Fitting a nanobody to a PspA-associated domain

The site on this PspA-associated domain-containing protein, from the Terrabacteria group, posed a problem of mixed chemistry. Leucine, valine and proline side chains lay among acidic residues and an arginine, many of them on loops. A binder had to cover the greasy patches without leaving the neighbouring charges cut off from both water and a partner. The structures here were computed, and every change in binding was a prediction, not a measurement.

The target sequence was: MIIRLLGQGQFDVSEETVAALNELDAALQAAVDRGDELAFRQALGEMLVLVQERGHRLPDDYLGPSDLVLPPADATVEEVRALLGEEGLIPG

The starting nanobody (VHH) was: QLQLQESGPGLVKPSETLSLTCTVSGGSISFIRSAYGWIRQPPGKGLEWIGDIYFAGYTDYNPSLENRVTISVDTSKNQFSLKLSSVTAADTAVYYCARQTFMNRGGGPSMVRGQGTLVTVSS

In silico complex, binder last:
């Protein structure tokens, strides 16, 4: 599965990593829904670290589409709320 | 069906800024699981990713071009654009605008691309 981290590039991640991200995505979505800045910051930060640590970065000129996109670490609750739609960041 | 159409000058002088617009029709620009961007193909060469614009104005650019590239959006006109500064003959290419859609519950990622427009950098 290919995940783009905005400002960092594309990463290839395993199904096990996607499962862990999906749990964090549930926490992120709940934090966004209630406007909980601290919980939001923690969940987003953990998601980004998980991809950076367990993912394999693809070449910068890779043309393949991303399956998923994660916001940058400094994205606001309001920016991410506008992104989420009916699904979290990781549909599952 | 959503359609994309490139427009802009076909000839640009060296050192000037290449400026292209992509007009979106058959649907509105939305950043929910979608991004909009540009790719190019120099004559006789492969495709090269230029960059994409995402929600809230976030952008990712090809690092080899990032110092010269700006992608922006005007949702009121249903358009997005490319500016590439300080062009040289190496920037001569067919330029394509594109919409990328990410994985959702209904399916995997997809791409819709325009027909392409040739931009020649020449005196």
């Amino acid at each position: 599965m290919i995940i783009r981290l905005l400002g960092q590039g594309q990463f290839d991640v395993s199904e096990e990593t996607v499962a862990a991200l999906n749990e964090l995505d549930a926490a992120l979505q709940a934090a966004v829904d209630r406007g909980d800045e601290l919980a939001f910051r923690q969940a987003l930060g953990e998601m980004l670290v998980l991809v950076q640590e367990r993912g394999h970065r693809l070449p910068d000129d890779y043309l393949g589409p991303s399956d998923l996109v994660l916001p940058p670490a400094d994205a606001t609750v309001e920016e991410v709320r506008a992104l989420l739609g009916e699904e979290g960041l990781i549909p599952g | 069906q959503l359609q994309l159409q490139e427009s802009g000058p076909g000839l640009v002088k060296p050192s000037e800024t290449l400026s292209l617009t992509c007009t979106v029709s058959g649907g509105s620009i939305s950043f929910i699981r979608s991004a909009y961007g540009w790719i190019r193909q120099p004559p006789g060469k492969g495709l090269e990713w230029i960059g994409d614009i995402y929600f809230a104005g976030y952008t990712d650019y090809n690092p080899s071009l990032e110092n010269r590239v700006t992608i922006s959006v005007d949702t009121s006109k249903n358009q997005f654009s490319l500016k590439l500064s300080s062009v040289t003959a190496a920037d001569t290419a067919v330029y394509y605008c594109a919409r990328q859609t990410f994985m959702n519950r209904g399916g995997g990622p997809s791409m819709v691309r325009g027909q392409g427009t040739l931009v020649t950098v020449s005196s």

Residues are numbered sequentially along each chain, not by an antibody scheme. The nanobody met the target with its three binding loops, CDR1 to CDR3, and part of its framework. Each mutant was built on the incumbent, the best design up to that point.

Mutant 1 combined p.Asp60Gln in CDR2 with p.Phe102Thr in CDR3. The binder's Asp60 had formed a salt bridge with target Arg4, rested against Leu6 and hydrogen-bonded to the Gly7 backbone, while Phe102 had covered target Val69. Computed binding went down sharply, and the starting design stayed. No reliable binding pose emerged. Losing the charge pair, the aromatic cover or both could have been responsible.

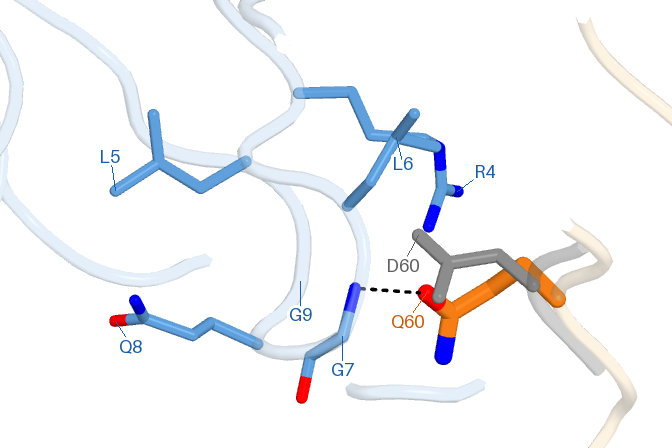
The p.Asp60Gln site is shown near target Arg4, Leu6 and Gly7, with the old side chain gray, the new one orange and target residues blue. These views use one predicted model apiece and draw its polar contacts as dashes; a bond that most other predictions lack is treated as absent in the text.

Mutant 2 carried p.Phe55Trp and p.Phe102Tyr. In CDR2, Phe55 had lain against target Pro71, Glu79 and Leu83; Phe102 had touched Val69. Predicted binding was greatly reduced. Trp55 kept Pro71 and Leu83 and reached Leu6 and Val69, and Tyr102 stayed on Val69, but the binder's Arg33 and Arg105 lost contacts with target Pro91 and Glu87, respectively. The added bulk may have shifted how the nanobody sat.

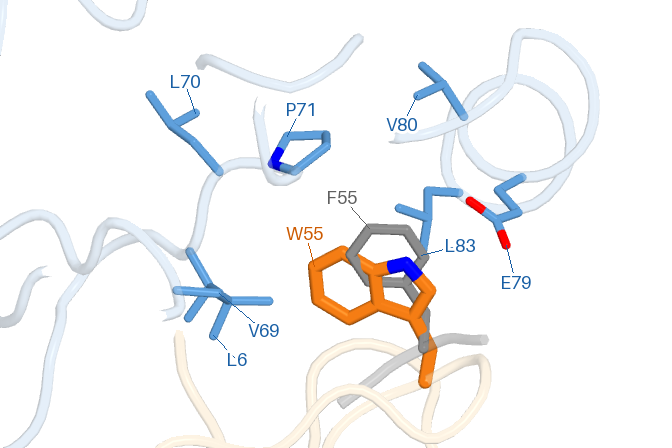
The p.Phe55Trp mutation is shown among target Leu6, Val69, Pro71, Glu79 and Leu83.

Mutant 3 had only p.Phe55Leu, replacing the ring that met target Pro71, Glu79 and Leu83 with a smaller, branched side chain. Computed binding fell steeply, and the complex could not be modelled with confidence. Since leucine is also hydrophobic, this patch probably needed the size or flat shape of the ring as well.

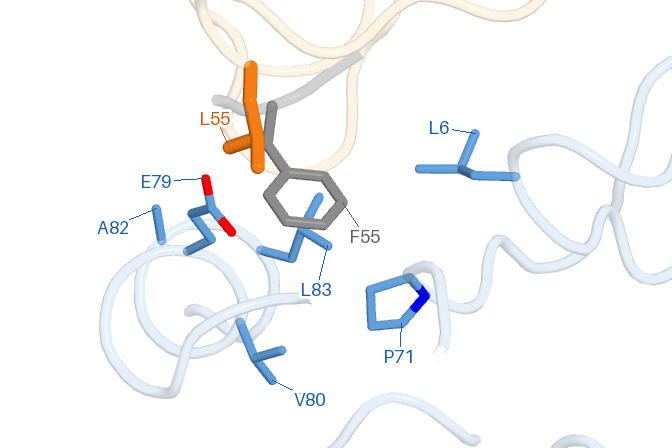
Target Pro71, Glu79 and Leu83 are drawn around p.Phe55Leu.

Mutant 4 introduced p.Pro109Leu in CDR3, where proline had nestled against target Pro65 and Asp67. The result was a large reduction in predicted binding. Leu109 touched only Asp67, and the binder's Arg33, Met103 and Arg105 also gave up contacts. Proline restricts the backbone, so it may have held the loop in a shape that its neighbours depended on.

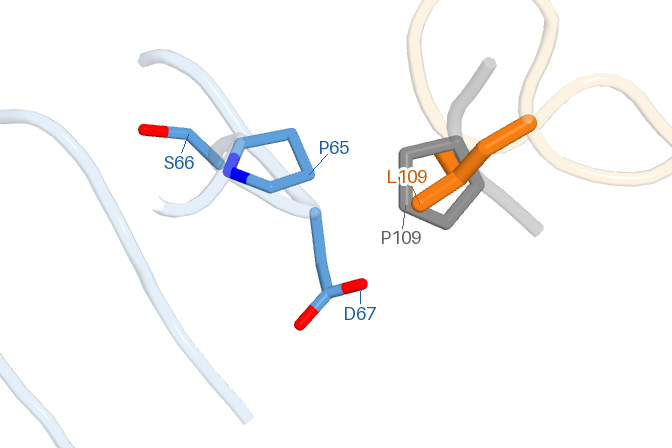
The p.Pro109Leu mutation appears beside target Pro65, Ser66 and Asp67.

Mutant 5 put two leucines into CDR3 through p.Gln100Leu and p.Phe102Leu. The old residues had contacted target Pro65 and Val69, respectively. Computed binding went down. Leu100 found no lasting partner, whereas Leu102 retained Val69 and added Asp67. The lost glutamine contact was a plausible cost, although it could not be separated from the loss of the ring.

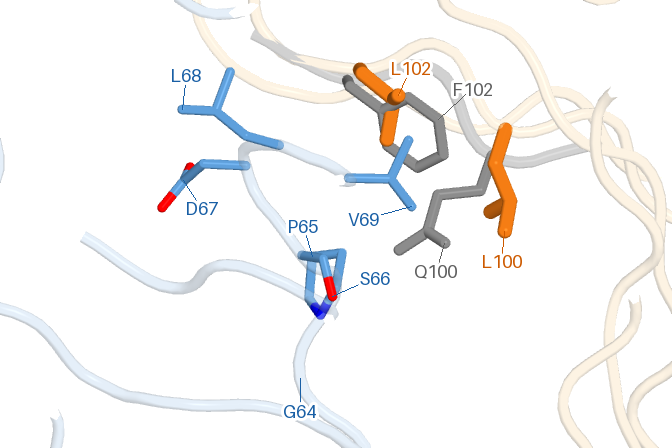
Both p.Gln100Leu and p.Phe102Leu are shown along the target stretch from Gly64 to Val69.

Mutant 6 brought together p.Tyr58Met, p.Asp60Leu and p.Phe102Tyr. Tyr58 of CDR2 had fitted against target Leu6, Pro72, Ala75 and Glu79, with a hydrogen bond to the last. Asp60 had paired with target Arg4, and Phe102 had met Val69. Predicted binding was severely reduced, with no trustworthy pose to inspect. Stripping two polar groups from CDR2 may have left the target's charges poorly compensated.

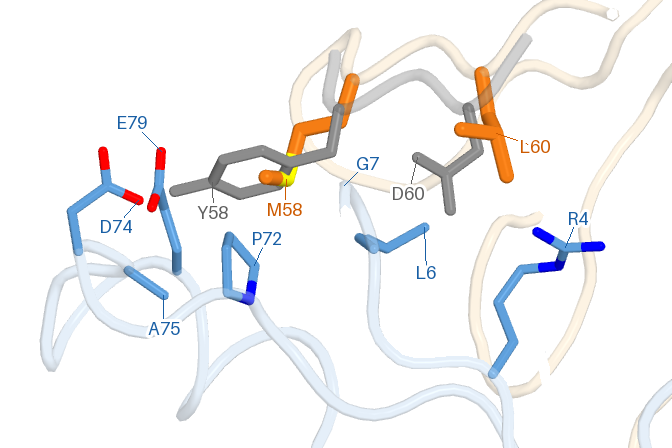
The p.Tyr58Met and p.Asp60Leu sites are shown with target Arg4, Leu6, Pro72 and Glu79.

Mutant 7 contained p.Tyr54Asn in CDR2, plus p.Asn104His and p.Arg105Pro in CDR3. Tyr54 had hydrogen-bonded to target Arg4 and leaned on Arg4, Leu6 and Val69. Asn104 had only grazed Glu87 and Pro91, while Arg105 had held Glu87 through a salt bridge and a backbone hydrogen bond. Computed binding went far down, and the nanobody's placement became uncertain. Asparagine offers much less surface than tyrosine, and proline has neither a charge nor a backbone NH, so there were several possible causes.

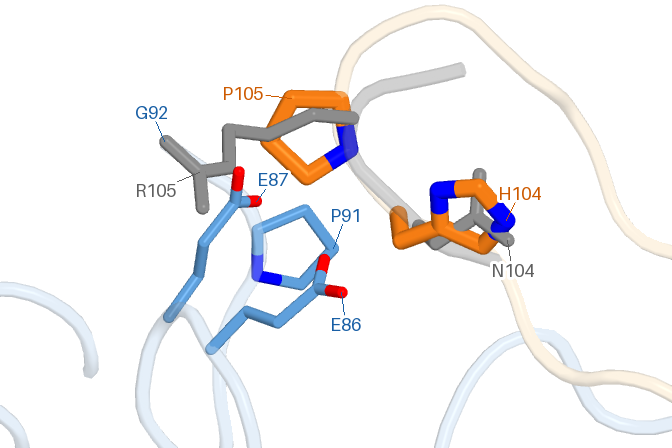
Target Glu87 and Pro91 are drawn near p.Asn104His and p.Arg105Pro.

Mutant 8 added one hydroxyl and removed another with p.Phe55Tyr and p.Tyr58Phe. Both original rings had touched target Glu79, but only Tyr58 had hydrogen-bonded to it. Predicted binding was reduced. The new rings kept their neighbours, yet that hydrogen bond disappeared, and the binder's Met103 left target Leu68. The missing bond, or a new polar group on a largely greasy patch, could have explained the decline.

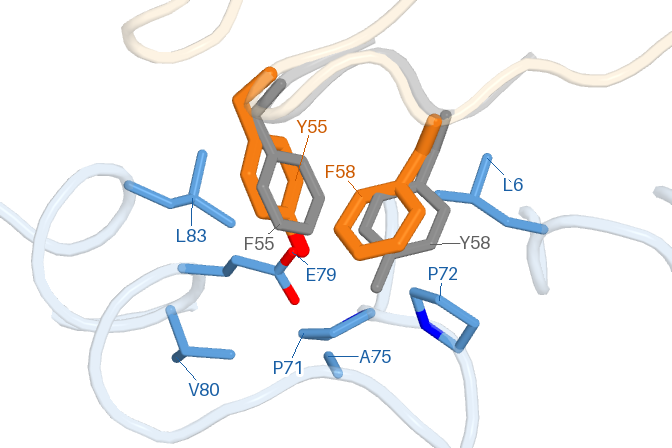
The p.Phe55Tyr and p.Tyr58Phe mutations appear with target Leu6, Pro71, Pro72, Glu79 and Leu83.

Mutant 9 joined p.Phe31Val in CDR1 to p.Tyr58Phe and p.Asp60Asn. Phe31 had just brushed target Leu83, whereas Tyr58 and Asp60 had made polar links to Glu79 and Arg4. Computed binding dropped heavily, leaving the starting design as the incumbent. No dependable pose was found. Both CDR2 mutations roughly preserved shape, hinting that the hydroxyl or the charge mattered, though Val31 may have contributed.

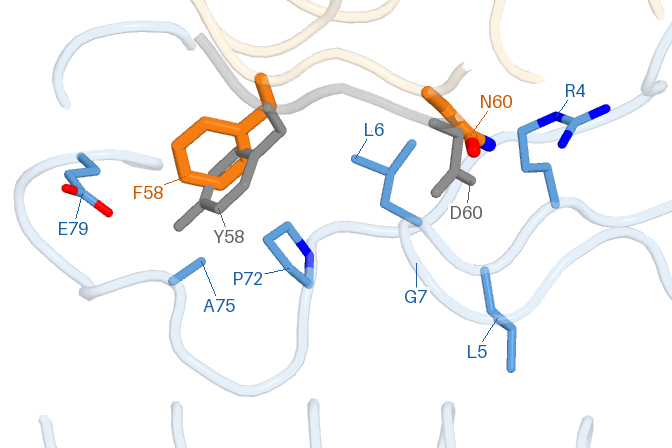
The p.Tyr58Phe and p.Asp60Asn sites are drawn with target Arg4, Leu6, Gly7 and Glu79.

Mutant 10 made the single mutation p.Asn104Thr, at the CDR3 position that skimmed target Glu87 and Pro91. Computed binding went up, and this mutant became the incumbent. Thr104 touched the same residues just as lightly, so the contacts did not explain the gain. Its branched side chain might have favored a useful loop shape.

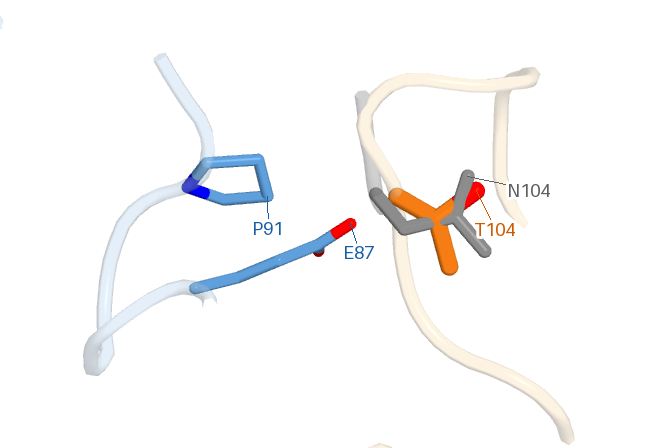
The p.Asn104Thr mutation is shown near target Glu87 and Pro91.

Mutant 11 added p.Phe31Leu, p.Met103Arg and p.Gly108Pro. Phe31 had been at the edge of target Leu83. In CDR3, Met103 had contacted target Met1, Asp67, Leu68 and Pro91, with a backbone-to-backbone hydrogen bond to Asp67, and Gly108 had lacked a steady partner. Predicted binding was improved, and all three mutations were carried forward. Arg103 kept the backbone bond and formed a salt bridge with Asp67, while Leu31 and Pro108 made no persistent contact. Elsewhere, the binder's Ile32 reached target Ala82, Leu47 reached Leu63, and Gln100 hydrogen-bonded to the Ser66 backbone, although Arg33 and Phe55 lost some contacts. The new charge pair or a stiffer loop may have helped, but no mutation was tested alone.

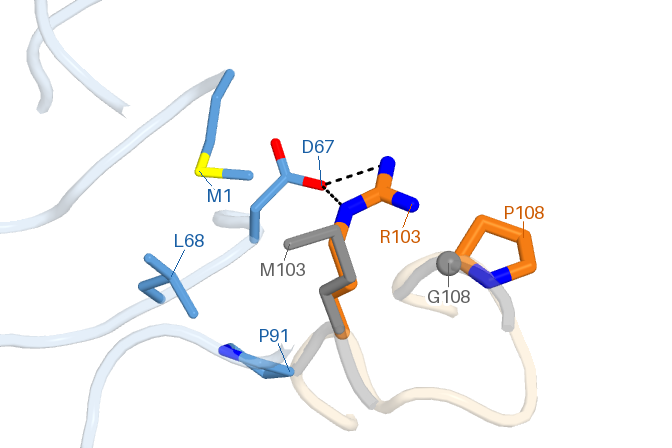
Target Met1, Asp67, Leu68 and Pro91 are drawn with p.Met103Arg and p.Gly108Pro.

Mutant 12 altered CDR3 with p.Gln100Glu, p.Arg103Pro and p.Pro109Ala. Gln100 had bonded to the backbone of target Ser66, Arg103 had gripped Asp67, and Pro109 had lain along Pro65 to Asp67. A large fall in computed binding followed. Glu100 touched Pro65, Pro103 scarcely reached Asp67 and Pro91, and Ala109 had no stable contact. Proline cannot donate a backbone hydrogen bond, and a more negative loop probably suited Asp67 poorly.

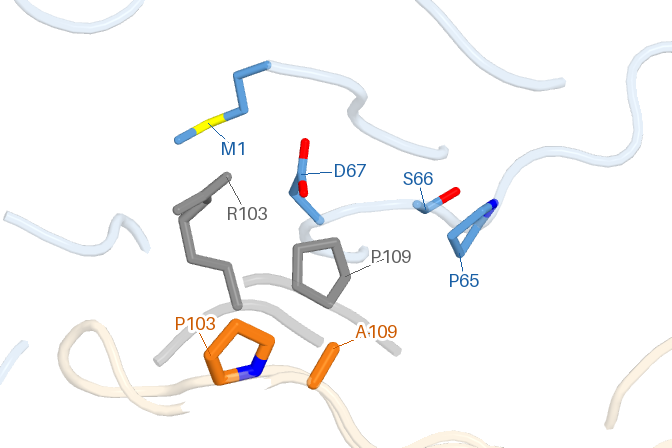
The p.Arg103Pro and p.Pro109Ala mutations appear beside target Met1, Pro65, Ser66 and Asp67.

Mutant 13 trimmed a methyl group with p.Thr101Ser, at a CDR3 position that had no regular contact with the target. Predicted binding was essentially unchanged, and the incumbent stayed. Ser101 found no partner either. The salt bridge from the binder's Arg33 to target Glu87 vanished, suggesting that it had contributed little.

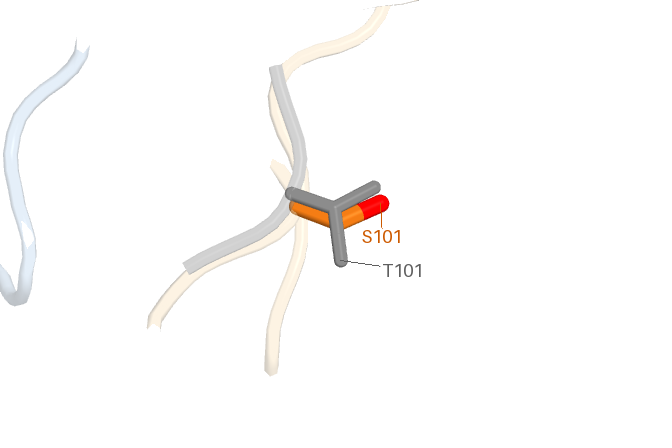
The p.Thr101Ser site is shown with no target residue close enough to draw.

Mutant 14 tested p.Asp60Val alone, removing the binder carboxylate that sat by target Arg4, Leu6 and Gly7. Computed binding went down by a wide margin. Val60 made only glancing contact with Arg4 and Leu6, and the binder's Leu47, Trp49 and Pro109 lost contacts too. Valine can supply neither the salt bridge nor a side-chain hydrogen bond. An anchoring role for aspartate also fitted the mutants that carried glutamine, leucine or asparagine here.

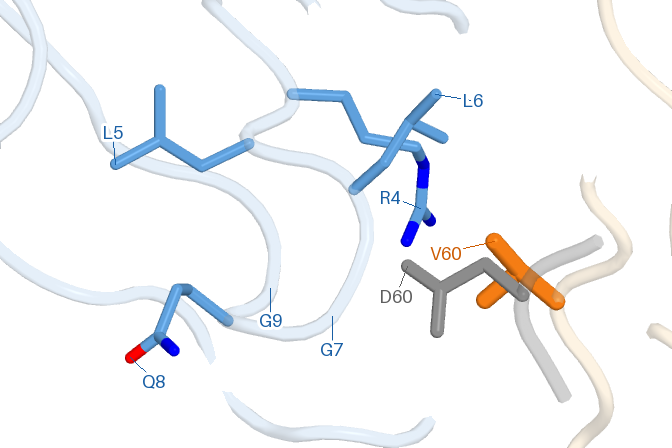
Target Arg4, Leu6 and Gly7 are shown next to p.Asp60Val.

Mutant 15 carried p.Gly106Asn, giving a side chain to a CDR3 residue without a steady target partner. Computed binding stayed about level, and the mutation was not kept. Asn106 made no lasting contact, so the position apparently had room for it but offered nothing to hold.

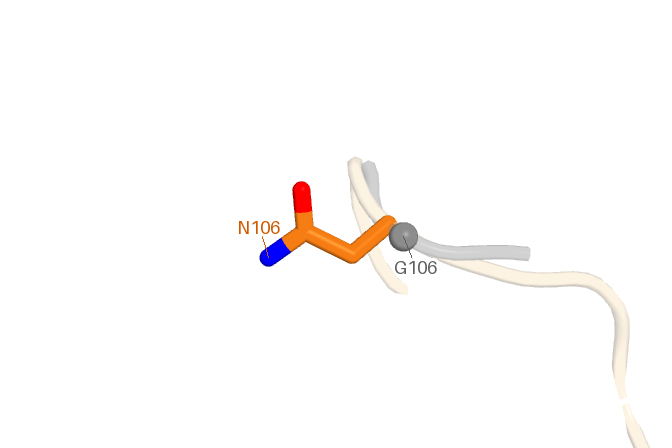
The p.Gly106Asn mutation appears without target residues, none being near enough to draw.

Mutant 16 paired p.Ser30Asn in CDR1 with p.Gly106Asn. Neither old residue had consistently touched the target. Predicted binding was improved, making this the new incumbent. Neither asparagine made steady contact, but the binder's Ile32 gained target Leu83 and Arg103 gained Pro91, while Arg33 lost its salt bridge to Glu87. Because p.Gly106Asn alone had been neutral, the gain probably came from Asn30 or the combination, perhaps through a small adjustment of the loops.

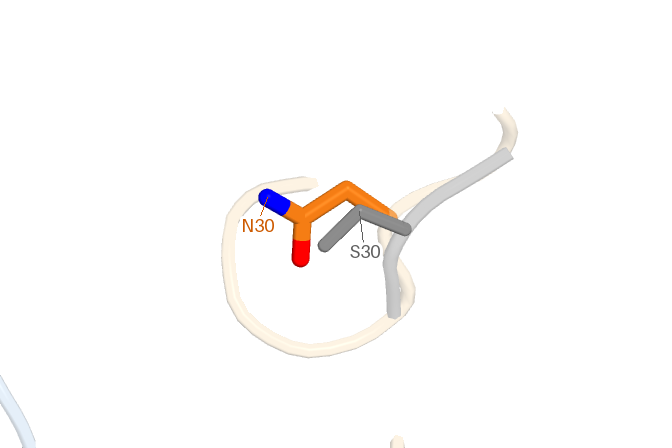
The p.Ser30Asn site is shown with no target residue within drawing distance.

Mutant 16 was the best design overall, with predicted binding greatly improved over the start and a confidently modelled interface. It carried p.Ser30Asn, p.Phe31Leu, p.Met103Arg, p.Asn104Thr, p.Gly106Asn and p.Gly108Pro.

Its sequence was: QLQLQESGPGLVKPSETLSLTCTVSGGSINLIRSAYGWIRQPPGKGLEWIGDIYFAGYTDYNPSLENRVTISVDTSKNQFSLKLSSVTAADTAVYYCARQTFRTRNGPPSMVRGQGTLVTVSS

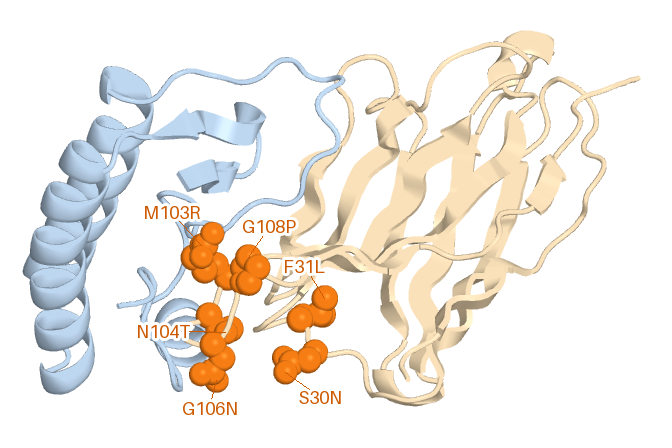
The whole final complex is shown with the target pale blue, the binder pale orange and side chains that differ from the start as orange spheres.

For this target, the predictions favored a CDR2 that combined aromatic packing with well-placed polar groups. On the binder, that meant Asp60 and Tyr54 engaging target Arg4, Tyr58 covering Leu6 and Pro72 while hydrogen-bonding to Glu79, and Phe55 lying on Val69, Pro71 and Leu83. Binder Ile32 added hydrophobic contact with target Ala82 and Leu83, and framework Leu47 and Trp49 met Leu63 and Arg4.

In CDR3, they favored a close fit to the target stretch from Pro65 to Val69: a polar Gln100, an aromatic Phe102, a rigid Pro109, and a residue at 103 that kept the backbone bond to target Asp67, with arginine also offering a complementary charge. The changes to avoid were removing the binder's charge at 60 and putting leucine at 55 or 109. Combinations that enlarged Phe55, removed the Tyr58 hydroxyl or put proline at 103 or 105 also fared poorly. Every gain in predicted binding left CDR2 intact and came from CDR1 or CDR3 mutations, mostly at positions with little direct contact with the target.